The target is dUTP diphosphatase from Deinococcus: MEAHRQHPTMEIQLPSRGSRHSAGYDLHTPTAFMLVPGATTVIVTDLKAYMLPDEVLSVFPRSSVGLRGVMLSNTVGIVDADYYANADNDGNIRLSLHNIGPKPFTARAGDRIAQAVFTKYLLADGDDFAAGPQRQGGHGHTGR

The starting design is a 63-residue minibinder: MTKEEREEFIPRIQELLRDAPGDVRWFIERGASPRDVGDLVDRTAMSARYLAYLLRVRAADNS

The predicted pose of the binder on its target:
């Protein structure tokens, strides 16, 4: 993963794994924020991820964030190879967070809020990577 | 929440609100989409409203 832009309140931290055999890369928020109970917000990470066509990046809350009642609005973020360098946002990874807990959630700039895992994936029988149109933008809004 | 938790949240929200104008300016200067700027402003406004709520609760507890 690589930085998309620098943030004026902090340098963008590139993801790292927590230990030698941990599968997840920690994702940081470039900005401080508070998320009141019941609210949803989008955190723009200023990171983009390059992958081969048969690879996917799955994004989850950190366990500590989840224990505080905050989830990803779409449960698991899916970032595929077509998202990188897309025409809308250059592949900038965005996290939609929802607070289902009873207390506000606060984070400082640079706090770890999510974790991401690279994996390979399979196609359904009879499918292949040459099928289908080439993606023009992110988040499924191309030509809408 | 407990009184102790409230007294921890108040200064954190105050710090967030102090930094927010700089964050908004940065988003605009770097070409963030109108949607991303709007989302940042919206959560900042929500934080300000929540601070006001906590301060009223503090005042009621002290009276």
């Amino acid at each position: 993963m690589e930085a998309h832009r620098q943030h004026p309140t902090m340098e963008i931290q590139l993801p790292s794994r927590g230990s030698r055999h941990s599968a997840g890369y920690d994702l940081h928020t470039p900005t401080a924020f508070m998320l009141v109970p019941g609210a949803t917000t989008v955190i723009v990470t200023d990171l983009k991820a390059y992958m081969l066509p048969d690879e996917v990046l799955s994004v989850f809350p950190r366990s500590s964030v989840g224990l505080r009642g905050v989830m990803l609005s779409n449960t698991v973020g899916i970032v595929d190879a077509d998202y990188y360098a897309n025409a809308d946002n250059d592949g900038n990874i965005r996290l939609s967070l929802h607070n289902i807990g009873p207390k506000p959630f606060t984070a400082r700039a640079g706090d770890r809020i999510a974790q991401a895992v690279f994996t390979k994936y399979l196609l359904a029988d009879g499918d292949d990577f040459a099928a289908g149109p080439q993606r023009q933008g992110g988040h499924g809004h191309t030509g809408r | 929440m407990t009184k102790e938790e409230r007294e921890e949240f108040i200064p954190r929200i105050q710090e967030l609100l102090r930094d927010a104008p700089g964050d908004v300016r940065w988003f605009i200067e770097r070409g963030a989409s109108p949607r991303d700027v709007g989302d940042l402003v919206d959560r900042t406004a929500m934080s300000a409203r929540y601070l006001a709520y906590l301060l009223r609760v503090r005042a009621a507890d002290n009276s």

The site is a patch of strands and adjoining loops. Binder helix 1 lies over target T31, F33, M34, P104 and T106, while helix 2 reaches target V36 and the strand from A39 to V44. Much of this surface is nonpolar, with charged groups such as target R94 and R108 nearby. All structures and outcomes here are computed rather than measured, with effects on binding predicted by evaluating modelled interfaces.

A32W ranks far worse than the start. Binder A32 sits in the loop between the helices and has no lasting contact with the target, yet with tryptophan there the complex cannot be placed reliably. The large ring may disturb the turn that positions the helices.

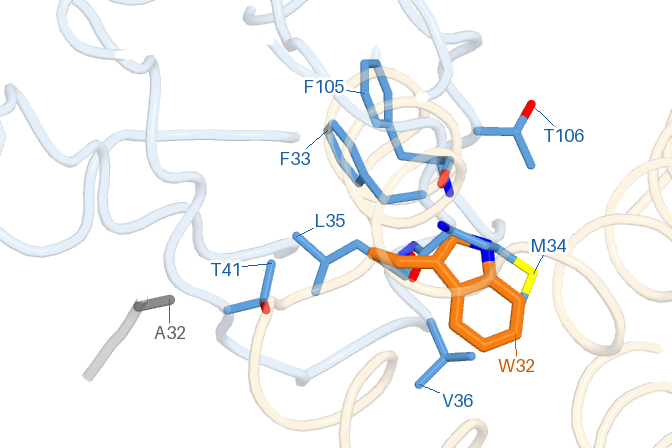
A32W laid onto the earlier pose, with the old side chain gray, the new one orange, and target residues including F33, M34 and V36 blue. Each close-up shows one of several predicted models, with close polar atoms joined by dashes; some don't hold up in repeat predictions, and the text doesn't count them.

With G31S, in the same loop, predicted binding is greatly reduced. The glycine holds no steady contact either, but the mutant has no well-defined binding mode. Glycine allows backbone angles that are costly for other residues, and the turn may need them.

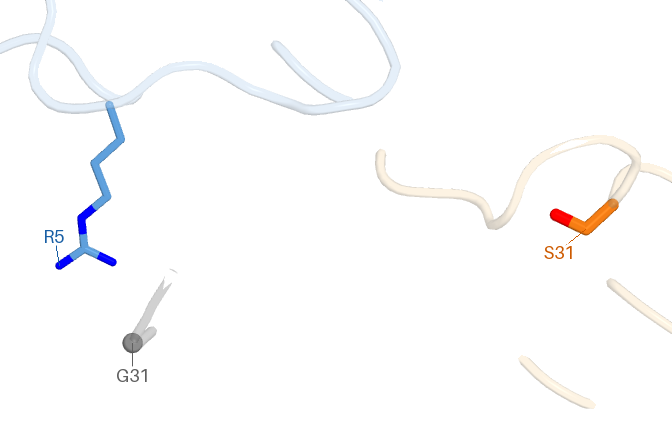
G31S laid onto the earlier pose, with target R5.

S47H, on helix 2, improves the modelled interface greatly and becomes the current lead. Serine only grazes target M34, whereas histidine rests against target F33 and M34 and hydrogen-bonds to the M34 backbone. A ring with polar nitrogens plausibly suits a spot where nonpolar side chains flank an available backbone group. Binder F9 also gains contact with target M34.

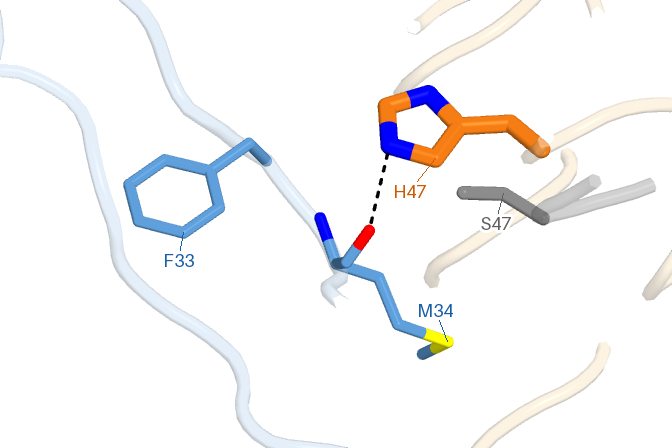
S47H beside target F33 and M34.

R30D ranks worse than the current lead. From the end of helix 1, the arginine forms a salt bridge with target D46, lies against target H7 and hydrogen-bonds to the backbone of target R5. Aspartate merely brushes target R5 and Q6, and has neither the reach nor the charge to replace that bridge.

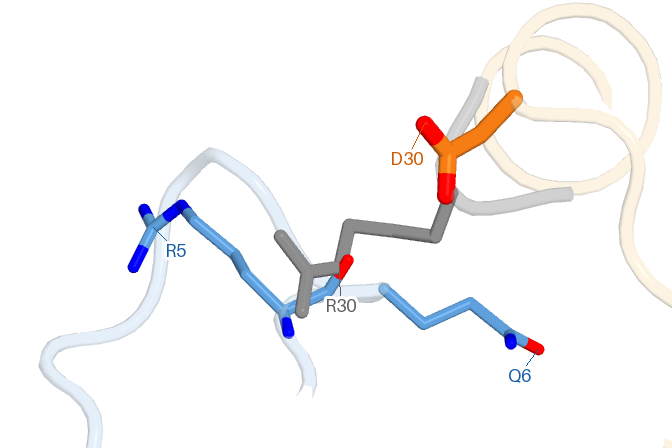
R30D with target R5 and Q6, the old binder laid onto the new pose.

Predicted binding is reduced by R43K. On helix 2, arginine hydrogen-bonds to target T31 and the V42 backbone while packing against target F33, T41 and I43. Lysine retains only the T31 and F33 contacts, which suggests that positive charge alone is not enough here.

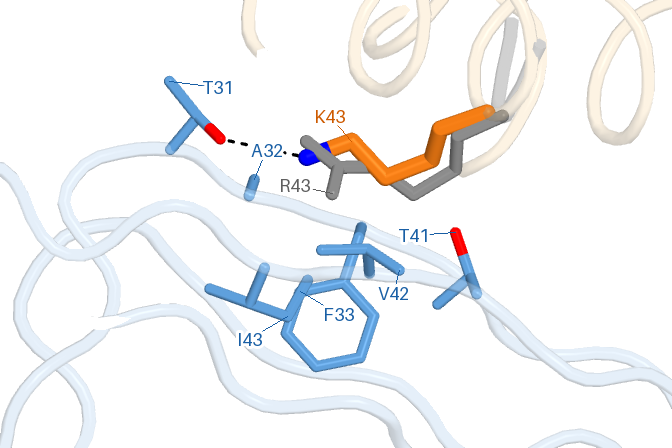
R43K among target T31, F33, T41, V42 and I43.

The modelled interface deteriorates with R35E. Binder R35, on helix 2, sits close to the like charge of target R94, but glutamate forms no salt bridge there, or any other persistent contact. Binder W26 and F27 also lose some packing, so the cost may be indirect.

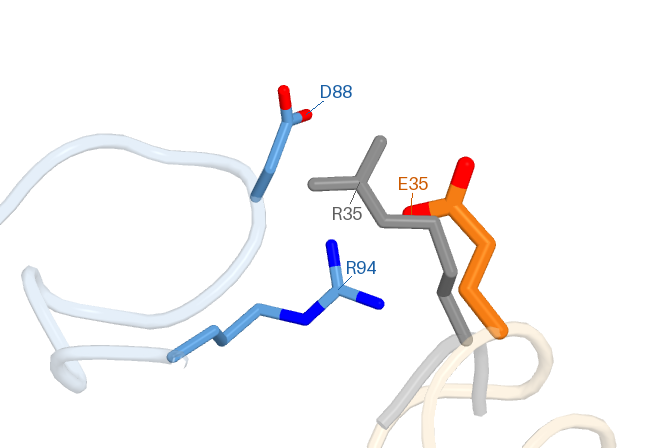
R35E with target D88 and R94.

G31W ranks far worse. In the current lead the loop glycine just skims target H4 and R5, and with tryptophan no dependable arrangement of the complex emerges. Since even serine is poorly tolerated, the problem is probably more than the size of the ring.

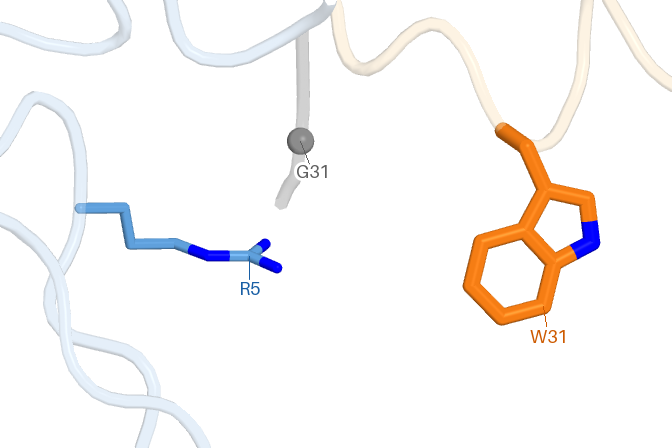
G31W superimposed on the earlier pose, with target R5.

R12F improves predicted binding and joins S47H in the current lead. The arginine, on helix 1, hydrogen-bonds to target T106 but puts a positive charge beside target R108. Phenylalanine instead nestles against target F33, M34, T106 and R108. Added packing and relief from repulsion likely outweigh the lost hydrogen bond.

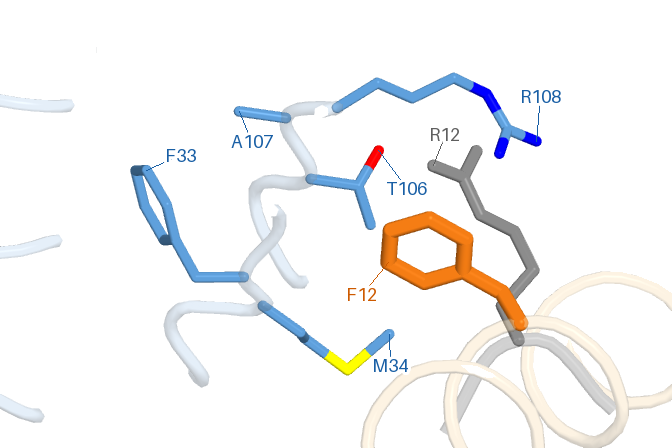
R12F among target F33, M34, T106 and R108.

With L16I+F27M+R35Y, the modelled interface deteriorates sharply. On helix 1, isoleucine keeps target A32 and F33 but loses M34, and methionine gives up the phenylalanine's contacts with target P30 and V44. The tyrosine meets target D88 and H139 in place of R94. Thinner packing along helix 1 is a plausible cause, though no single mutation can be blamed.

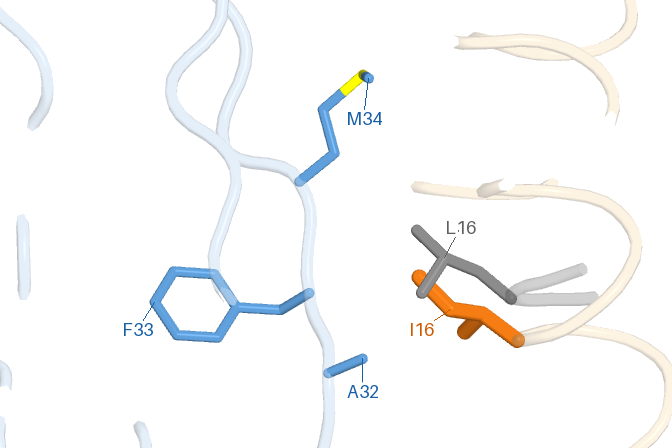
L16I, from the combined mutant, with target A32, F33 and M34.

R43V ranks worse. Valine scarcely reaches target F33, T41 and V42, and its side chain cannot replace the hydrogen bonds to target T31 and the V42 backbone. As with lysine, losing hold of that strand seems to be the cost.

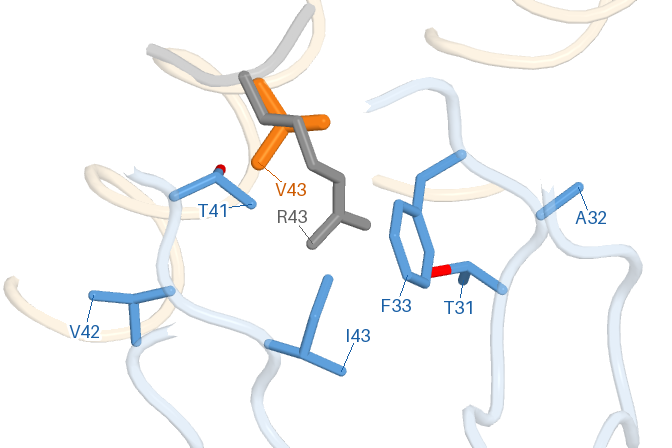
R43V with target T31, F33, T41 and V42.

L16F reduces predicted binding severely. Leucine fits against target A32, F33 and M34 at the heart of the site, while the phenylalanine mutant cannot be docked with any certainty. There may be too little room for a rigid aromatic ring.

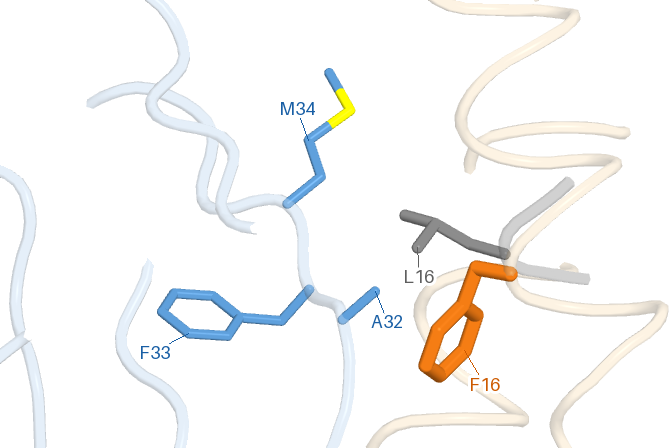
L16F beside target A32, F33 and M34.

The reversion H47S ranks worse than the current lead. Serine loses the packing against target F33 and M34 and the hydrogen bond to the M34 backbone, and binder F9 and F12 lose M34 as well. This agrees with the earlier comparison at this position.

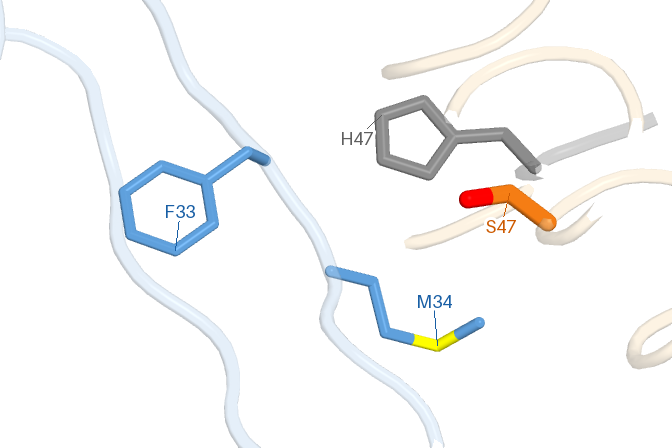
H47S beside target F33 and M34.

For F12W+D36V+H47Y, predicted binding is greatly reduced. The mutations enlarge both rings resting on target F33 and M34 and remove the acid that pairs with target R94. Crowding or the missing salt bridge could be responsible, but the modelled complex is too uncertain to show new contacts, and the effects cannot be separated.

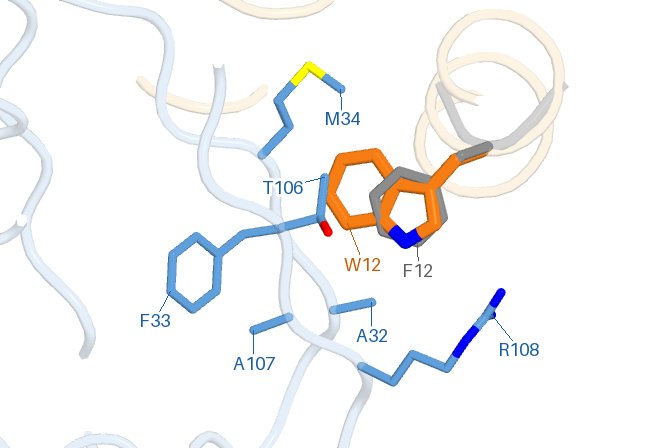
F12W laid onto the earlier pose, with target F33, M34, T106 and R108.

Y50I leaves predicted binding essentially unchanged, and the current lead keeps its tyrosine. On helix 2, that ring covers target M34, V36 and P104. Isoleucine retains M34 and V36, which suggests that this nonpolar contact matters more than the hydroxyl or the reach to P104.

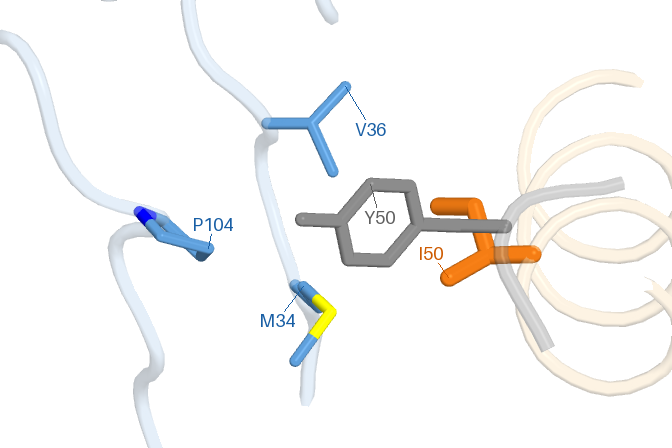
Y50I with target M34, V36 and P104.

G31T makes the modelled interface deteriorate markedly. The glycine's glancing contact with target H4 disappears, and binder F27 loses target P30. These small changes hardly explain so large an effect, and strain in the binder's turn is again a reasonable guess.

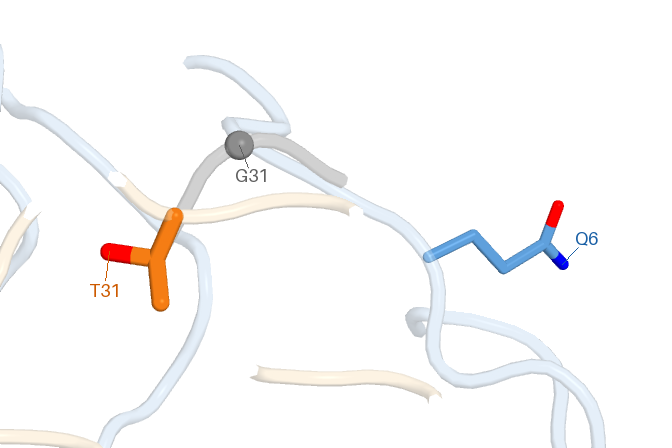
G31T with target Q6.

D36S ranks worse. The aspartate, on helix 2, lies against target V44 and forms a salt bridge with target R94. Serine, shorter and neutral, makes only marginal contact with either, so the charge pair probably helps to secure this end of the helix.

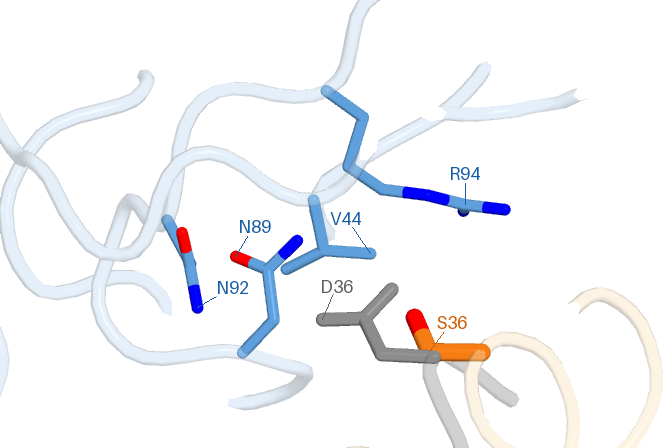
D36S among target V44, N89, N92 and R94.

F9L+R43N+H47S ranks better and becomes the current lead, with the binder shifting on the target. On helix 1, leucine keeps target M34 but gives up P104 and T106. Asparagine trades the arginine's network for packing against target T40 and T41 and a hydrogen bond to the M34 backbone, while serine only grazes M34. Binder W26 gains target T31 and V44. Binder N43 may take over the histidine's backbone bond, making serine affordable, but no mutant isolates the source of the gain.

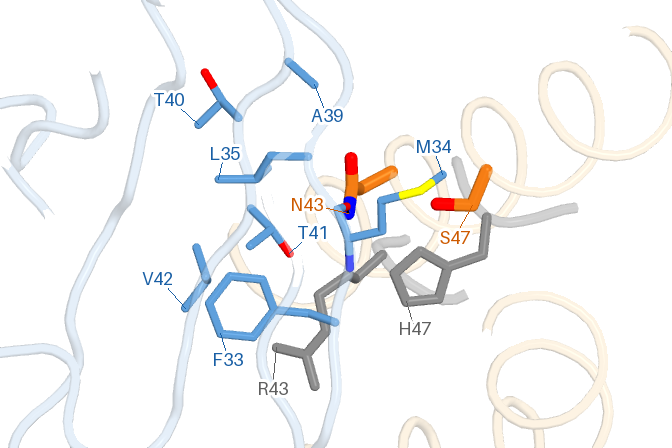
R43N+H47S with target F33, M34, T40, T41 and V42.

This design, F9L+R12F+R43N relative to the start, is the best overall and ranks far better than the start, with a confidently predicted interface: MTKEEREELIPFIQELLRDAPGDVRWFIERGASPRDVGDLVDNTAMSARYLAYLLRVRAADNS

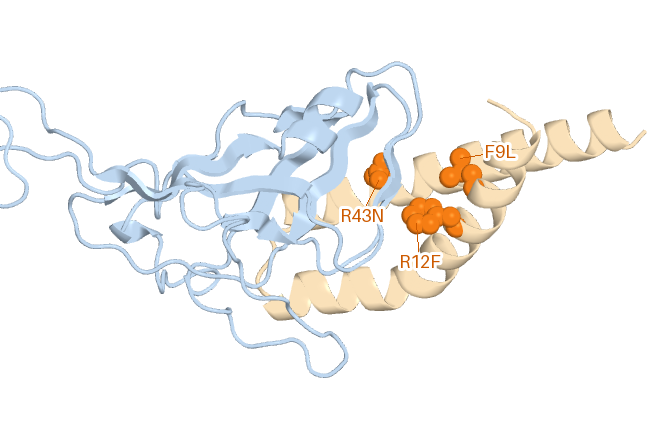
The whole final complex, with the target pale blue, the binder pale orange, and side chains that differ from the start as orange spheres.

The predictions favor a binder that covers target F33 and M34 with well-fitted nonpolar side chains, here binder L9, F12, I13 and L16. Phenylalanine is preferred to arginine at binder position 12, next to target R108, and leucine to phenylalanine at 16, while position 50 accepts tyrosine or isoleucine. Binder W26 and F27 extend the packing toward target P30, T31 and V42 to V44. Around this core, the models favor salt bridges from binder R30 to target D46 and from binder D36 to target R94.

They also favor polar side chains on helix 2 that hydrogen-bond to the target's strand backbone. Binder R43 with H47 is one such arrangement, and N43 with S47, seen only alongside L9 in a shifted pose, ranks better still. The changes to avoid, on these predictions, are lysine or valine at binder position 43, charge reversal at 30 or 35, loss of the acid at 36, and above all extra bulk at 16 or in the connecting loop, where G31 and A32 are best left alone despite having almost no contact with the target.